YdaF is a ribosomal N-acetyltransferase from Mycobacteriales, and here it is the target of a 75-residue minibinder.

Target sequence: MNRPAGPCHHEAMEERTLTDGNIWLSRPRPADIGTIVARCQEPSIGEWVTIPRPYGRTEAESFLTDMVDPGWAGRSPTWAIRPAEHGPVIGMIALGAQDETAAEIGFWLGSDARGKGVMSRAVRLVCDFGFDTAGLGLIRISWRAFVGNYASAAVVRRNGFRYEGTDRLGGLQRGVRRDSWLGARLVSDPPGPASDWPAHTIEDPARSQADIH

Starting binder: METLDELRERFRRIVREYAGDEDRVRREVRRAGDEFAEEYRGLSSRTRGYEFQFLFRKDDGRWVKLQVYLEVPER

The two are predicted to dock like this:
Amino acid sequence: MNRPAGPCHHEAMEERTLTDGNIWLSRPRPADIGTIVARCQEPSIGEWVTIPRPYGRTEAESFLTDMVDPGWAGRSPTWAIRPAEHGPVIGMIALGAQDETAAEIGFWLGSDARGKGVMSRAVRLVCDFGFDTAGLGLIRISWRAFVGNYASAAVVRRNGFRYEGTDRLGGLQRGVRRDSWLGARLVSDPPGPASDWPAHTIEDPARSQADIH
Amino acid sequence: METLDELRERFRRIVREYAGDEDRVRREVRRAGDEFAEEYRGLSSRTRGYEFQFLFRKDDGRWVKLQVYLEVPER
Repeated sequence: MNRPAGPCHHEAMEERTLTDGNIWLSRPRPADIGTIVARCQEPSIGEWVTIPRPYGRTEAESFLTDMVDPGWAGRSPTWAIRPAEHGPVIGMIALGAQDETAAEIGFWLGSDARGKGVMSRAVRLVCDFGFDTAGLGLIRISWRAFVGNYASAAVVRRNGFRYEGTDRLGGLQRGVRRDSWLGARLVSDPPGPASDWPAHTIEDPARSQADIH
Repeated sequence: METLDELRERFRRIVREYAGDEDRVRREVRRAGDEFAEEYRGLSSRTRGYEFQFLFRKDDGRWVKLQVYLEVPER
């Protein structure tokens, strides 16, 4: 009876496309379902990201209905990452609101789009929108990934996220608990690369260089 | 017997009906999943795992990403 008028009924966010001229972030649509299915069947995505398994058309439809649509109706936007304004889905990025001033960022990128700076650009666009008072007005954007996900850690480190620790058995994937790395960026933090990540979160470059020739 | 699509819709309805009360949502979803799996008991010694995800808002304004994992005997 005395419940205040909920922001979620009257504050559905206006859908927003984000771009830096090289990539476009826009709400995933039913026309994207075939591409979403193909991407979510890639083993490397299912290994590191919590998505349904097995993954077929029903799972992509449920993603749109049960995650994307209510997310945009609230303050938890999801964007498809595209290489052109009306191009195919090559990745996904989202902010999951924790409250009015904090959200958790999550993302994945198709294997053929990796190594080209795409996700670093996408994270920058989403963080800029998230922190902007004309956007979401967030104070804090947090990140988590299963221990060993060096690619995800590198992306957020380059975007100024600071390491906050290991969350022992803090992640849950298909009924199994796993350790997770934690990080966050505050609105007051500089956007450039953070330097205080521990060595065990950084893949050994000497080993990688030895394989190049 | 209830299909996985019908169960998913039942989960969706539970989330919408009890939005705001995370404990109630989790309890009712668990109950529905257990009832579903019980209808399949004895059909096979093999099981298959299914995962469902929903986003909803609690009464205190915080968001929940609900992950439901269910093992069901095959056919």

The site on YdaF takes in a loop from Thr50 to Pro54, the helix carrying Glu59, Asp66 and Met67, and two further stretches around Gln98 and Arg174. The binder meets it with its first helix and two strands. All structures and binding changes described here are computed predictions, not laboratory measurements. Each step makes one or more substitutions in the incumbent, the best design so far.

## Step 1: Glu51Phe and Lys65Val

Our calculations indicate that Glu51Phe with Lys65Val disfavors complex formation. On the binder's first strand, Phe51 keeps the glutamate's contact with target Pro52 and adds Thr50, while on the second, Val65 meets target Met67 as the lysine did. However, binder Gln53 loses its hydrogen bond to the target's Thr50 backbone. Neither substitution can be blamed alone, and both are dropped.

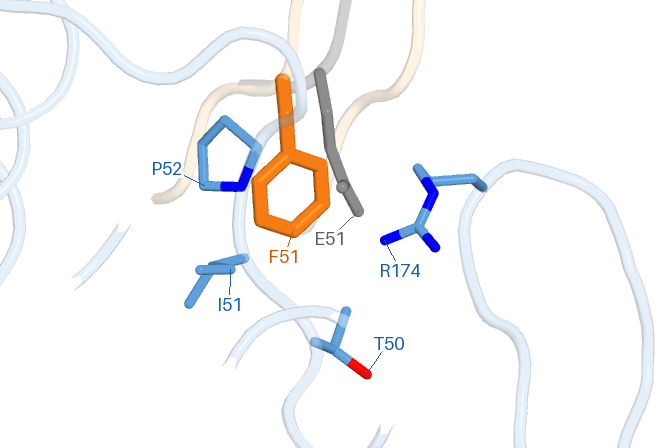
Glu51Phe near target Thr50, Pro52 and Arg174, with the old side chain gray, the new one orange and target residues blue. Here and below, any dashes link polar atoms that lie close in one sampled model; the text goes by what most predictions agree on, which may be fewer bonds.

## Step 2: Tyr69Ala

The predicted outcome of Tyr69Ala is a less stable complex. Binder Tyr69, on the second strand, rests against target Arg174 and Gly175. The alanine variant cannot be placed reliably, so its contacts are unknown, though a methyl group probably cannot cover the same surface. Tyrosine stays.

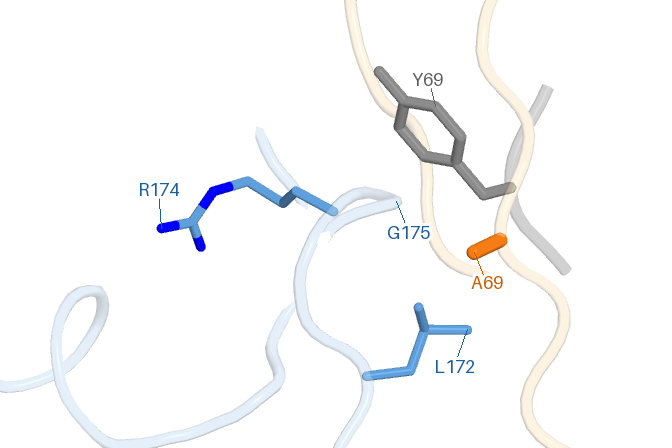
Tyr69Ala beside target Leu172, Arg174 and Gly175.

## Step 3: Gln53Phe

In the Gln53Phe variant, the binder's modelled hold on the target is stronger. The first-strand glutamine touches target Met67 and hydrogen-bonds to the Thr50 backbone. Phenylalanine gives up that bond but packs against target Thr50, Ile51, Pro52 and Met67, a largely nonpolar patch that plausibly suits a ring. Binder Gln67 also gains packing and a backbone hydrogen bond with target Leu172. This becomes the incumbent.

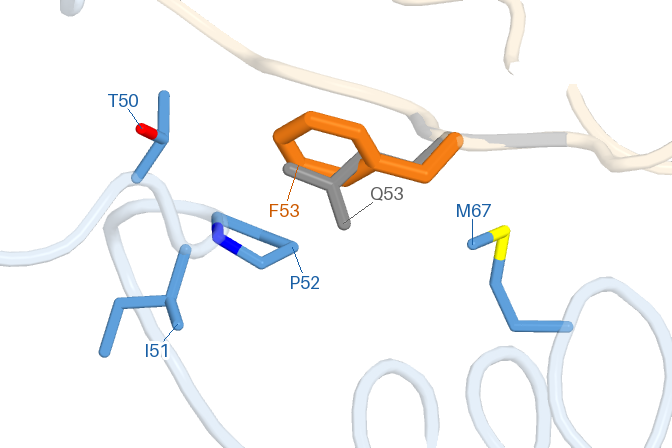
Gln53Phe among target Thr50, Ile51, Pro52 and Met67.

## Step 4: Phe54Lys

Phe54Lys is a probable impairment, and a large one. Both residues at this first-strand position touch target Asp66, and lysine even adds a salt bridge to it. Elsewhere, though, binder Arg8 loses its hydrogen bond to target Ser62, and binder Arg12 and Gln67 stop packing against target Thr65 and Leu172, respectively. The ring may help seat the wider interface, and it is retained.

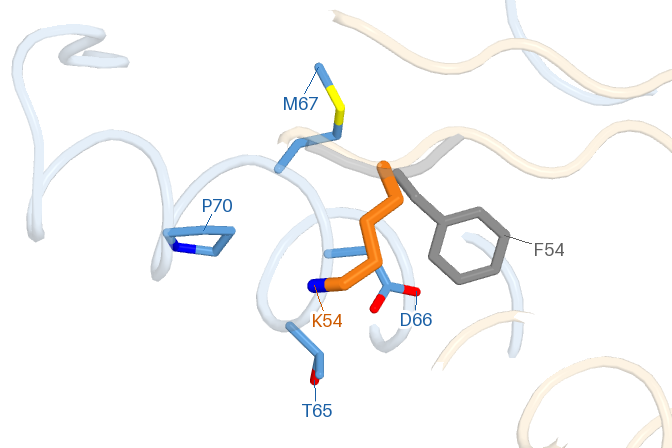
Phe54Lys alongside target Thr65, Asp66, Met67 and Pro70.

## Step 5: Arg57Tyr

With Arg57Tyr, the binder is expected to bind far more loosely. Arg57, on its first strand, lies against target His10. Tyrosine replaces a flexible, charged side chain with a stiff, neutral one, but no dependable binding arrangement emerges to show which difference matters. The incumbent stands.

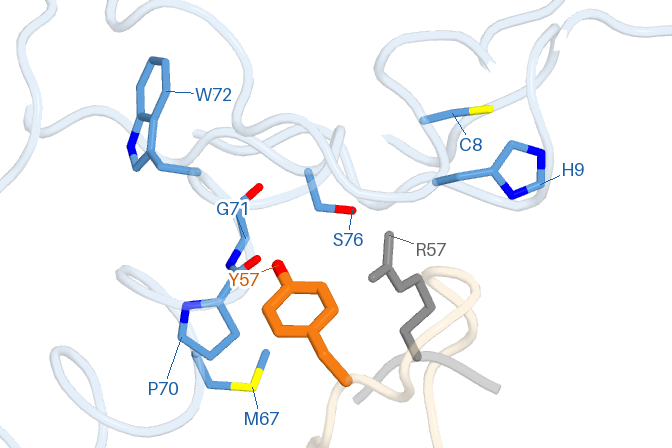
Arg57Tyr, laid onto the incumbent's pose, near target His9, Pro70 and Trp72.

## Step 6: Arg62Val

Against the target, the Arg62Val form is predicted to perform on a par with the incumbent. The second-strand arginine hydrogen-bonds to the backbone of target Gln98, which valine only grazes. Packing also lapses between binder Glu51 and target Pro52, and between binder Gln67 and target Leu172. These contacts seem dispensable here, but without a gain the substitution is not kept.

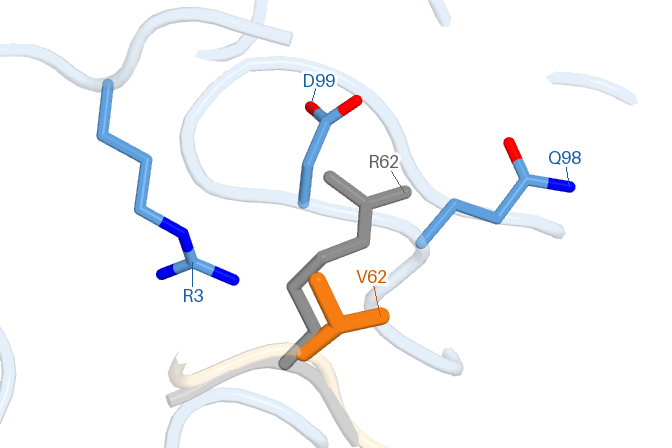
Arg62Val with target Arg3, Gln98 and Asp99.

## Step 7: Glu51Tyr

The calculations suggest that Glu51Tyr makes complex formation less favorable. Tyrosine preserves the glutamate's contacts with target Pro52 and Arg174, including a hydrogen bond to the latter's backbone, and adds Thr50. Yet binder Gln67 lets go of target Leu172, and binder Arg12 of target Thr65. A bulky ring here may shift the binder, or the negative charge may be missed beside target Arg174. Glutamate remains.

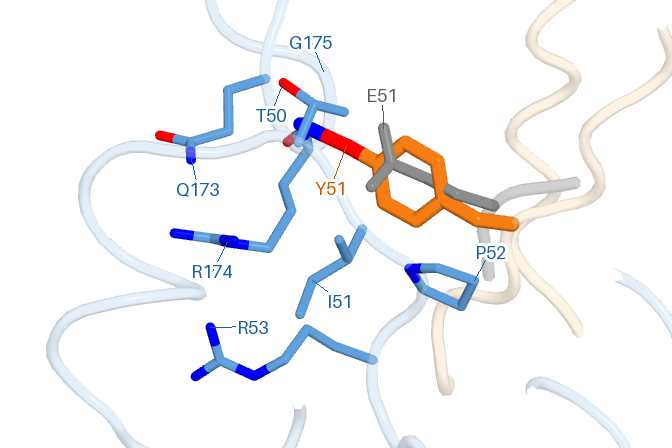
Glu51Tyr near target Thr50, Pro52 and Arg174.

## Step 8: Phe53Leu

The computed effect of Phe53Leu is to destabilize the complex. Leucine still reaches target Pro52 and Met67 but misses Thr50 and Ile51, and binder Gln67 no longer packs against target Leu172. Being hydrophobic is apparently not enough without the ring's breadth, so phenylalanine stays.

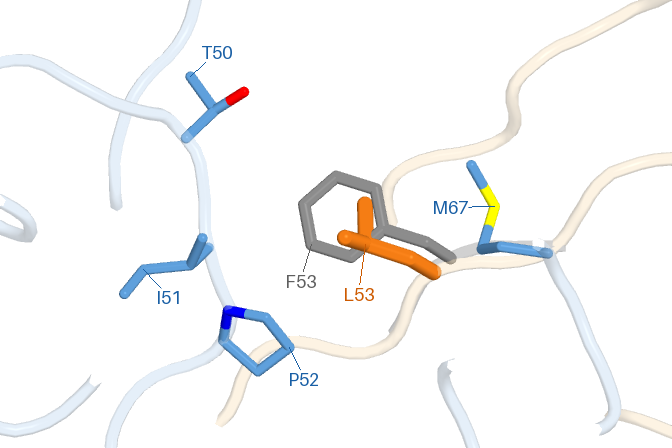
Phe53Leu shown with target Thr50, Ile51, Pro52 and Met67.

## Step 9: Tyr69Gln

In the Tyr69Gln variant, the binder's predicted grip is much weaker. Where tyrosine lies against target Arg174 and Gly175, glutamine touches Leu172 and Arg174 and hydrogen-bonds to the Gly175 backbone. Binder Gln67 meanwhile loses its packing against target Leu172. Together with the alanine result, this suggests that a broad aromatic face is worth more here than an added polar bond. The substitution is discarded.

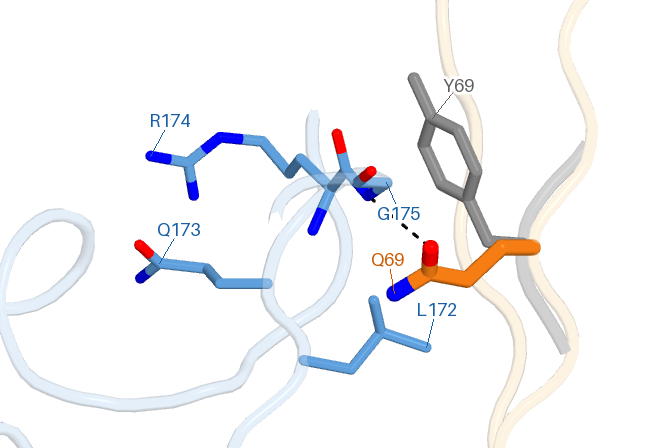
Tyr69Gln next to target Leu172, Gln173, Arg174 and Gly175.

## Step 10: Phe53Ala

Phe53Ala is modelled as a likely setback. Of the ring's target partners, alanine retains only Met67. Binder Arg12 also parts from target Thr65, and binder Gln67 from target Leu172. As with leucine, a smaller side chain seems unable to span the patch, and the incumbent is unchanged.

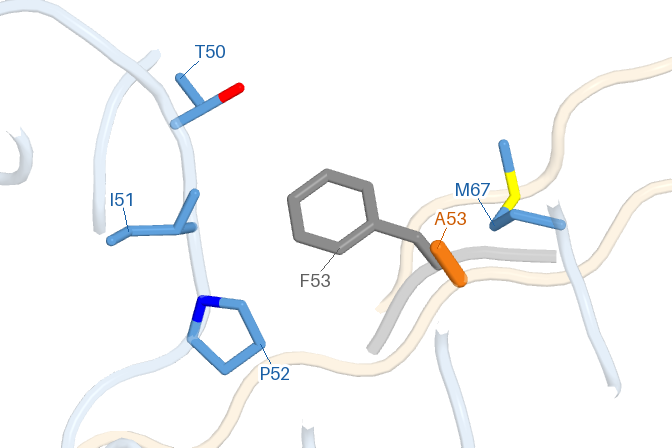
Phe53Ala in view of target Thr50, Ile51, Pro52 and Met67.

## Step 11: Tyr50Gly and Arg57Trp

Carrying Tyr50Gly and Arg57Trp, the binder is predicted to attach much more loosely. In the incumbent, these first-strand residues touch target Pro54 and His10, respectively, but the variant has no trustworthy placement. Glycine may loosen the strand and tryptophan may be hard to accommodate, though their effects cannot be separated. Neither is carried forward.

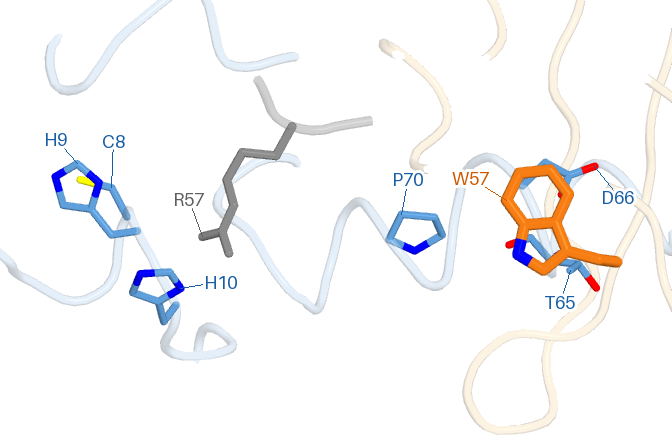
Arg57Trp, superposed on the incumbent's pose, near target His10, Asp66 and Pro70.

## Step 12: Leu55His

Against YdaF, the Leu55His form performs far worse than the incumbent in the predictions. Binder Leu55 ties the first strand to the target helix through a backbone-to-backbone hydrogen bond with Asp66 and packing against Met67 and Pro70. The variant's position is uncertain, but polar histidine is plausibly a poor match for those nonpolar neighbors. Leucine is kept.

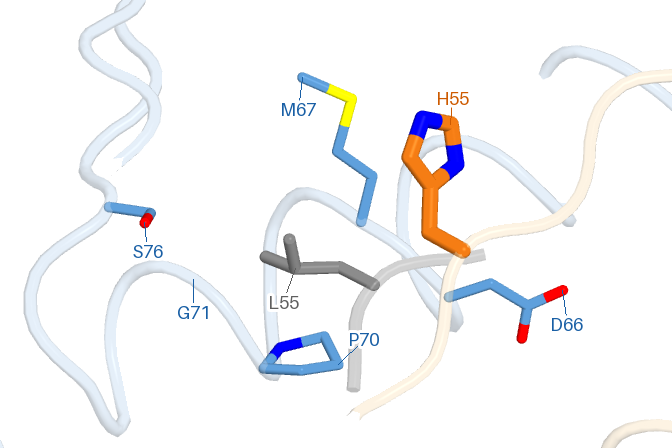
Leu55His beside target Asp66, Met67 and Pro70.

## Step 13: Gln67Thr

By our calculations, Gln67Thr works against complex formation. The second-strand glutamine touches target Leu172 and hydrogen-bonds to its backbone, whereas threonine makes no lasting contact with the target. It is also polar but probably too short to reach, so glutamine stays.

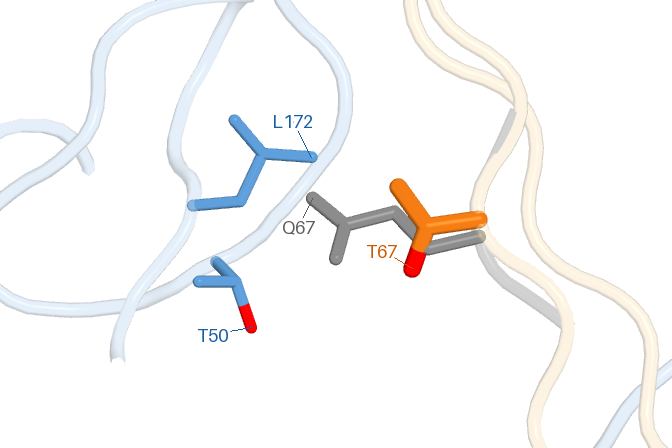
Gln67Thr with target Thr50 and Leu172.

## Step 14: Glu17Arg and Gly49Pro

The predicted outcome of Glu17Arg with Gly49Pro is a more stable complex. Binder position 17, in the first helix, has no persistent target contact before or after. On the first strand, Gly49 only brushes target Arg53 and Pro54, while Pro49 packs against target Arg174.

Binder Tyr50 trades target Pro54 for Pro52 and Glu59, hydrogen-bonding to the latter, and binder Glu51 leaves target Pro52. Proline may stiffen the backbone in a useful shape, but the credit belongs to the pair, and both enter the incumbent.

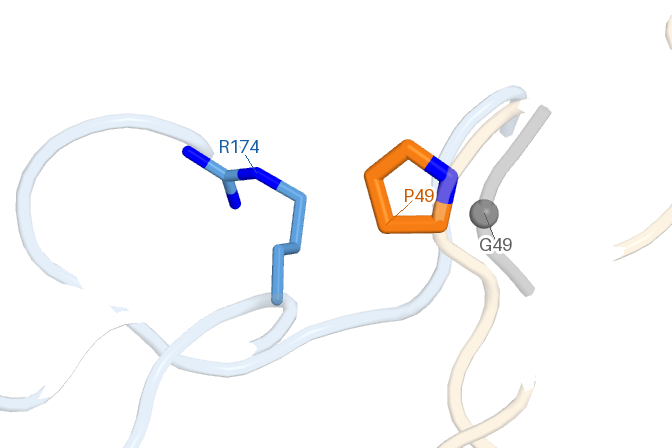
Gly49Pro next to target Arg174.

## Step 15: Phe53Tyr

In the Phe53Tyr variant, the binder's computed hold is essentially unchanged. Tyrosine covers target Thr50, Ile51, Pro52 and Met67 just as phenylalanine does, suggesting that the ring does the work and the hydroxyl is merely tolerated. The incumbent keeps phenylalanine.

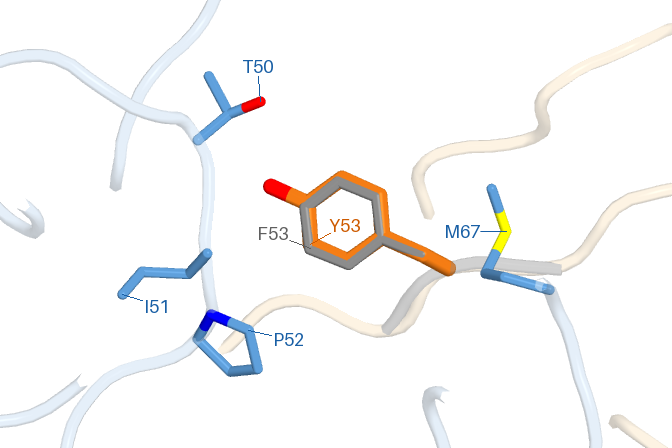
Phe53Tyr amid target Thr50, Ile51, Pro52 and Met67.

## Step 16: Trp63Ser

Trp63Ser is a probable improvement in modelled binding. The second-strand tryptophan lies against target Gly74 and Ala97, while the small, polar serine only skims Ser76 and Ala97. Binder Arg62 exchanges its salt bridge with target Asp99 for simple packing. These contacts do not explain the gain, but the substitution is carried forward.

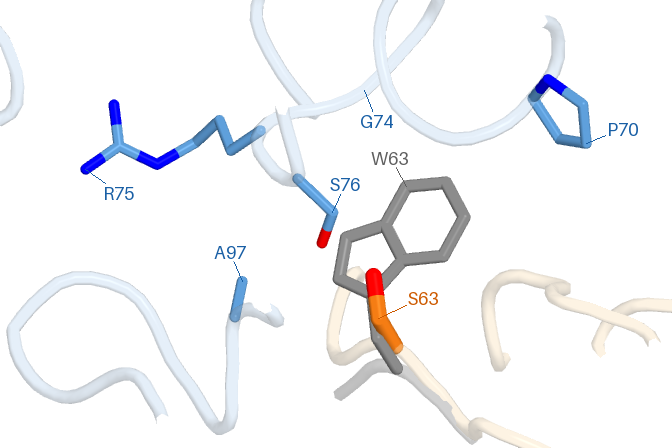
Trp63Ser near target Gly74, Ser76 and Ala97.

## What YdaF wants from a binder

The best design combines Glu17Arg, Gly49Pro, Gln53Phe and Trp63Ser. It is predicted to bind far better than the starting design, with a confidently modelled interface.

Final binder: METLDELRERFRRIVRRYAGDEDRVRREVRRAGDEFAEEYRGLSSRTRPYEFFFLFRKDDGRSVKLQVYLEVPER

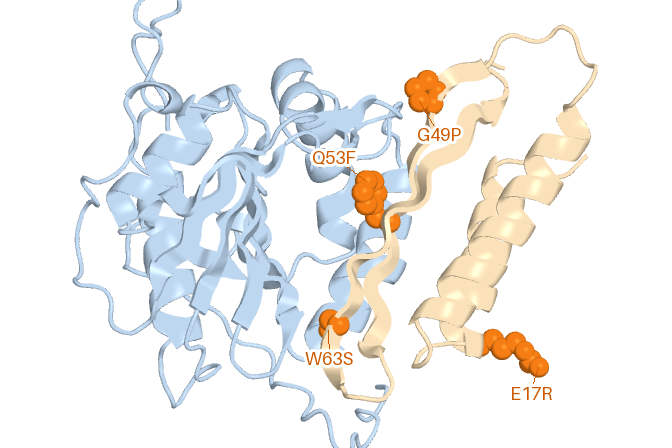
The whole final complex, with the target pale blue, the binder pale orange and side chains that differ from the start as orange spheres.

The predictions favor an aromatic ring, phenylalanine or tyrosine, at binder position 53, spanning the target's Thr50 to Pro52 segment and Met67. They also favor keeping binder Phe54 and Leu55 against the target helix, binder Gln67 within reach of target Leu172, and binder Glu51 and Tyr69 beside target Arg174. At binder position 57, arginine fares far better than tyrosine.

Binder Pro49 and Arg17 are supported only as a pair, and serine is preferred to tryptophan at position 63. Binder Arg8 and Arg12 form salt bridges with target Glu59 and Asp66, though no step tests them.

The changes to avoid in the binder, on these predictions, are shrinking positions 53, 67 or 69, putting tyrosine at 51, and trading packing residues for polar ones at 54, 55 or 69, even when the trade offers a new salt bridge or hydrogen bond.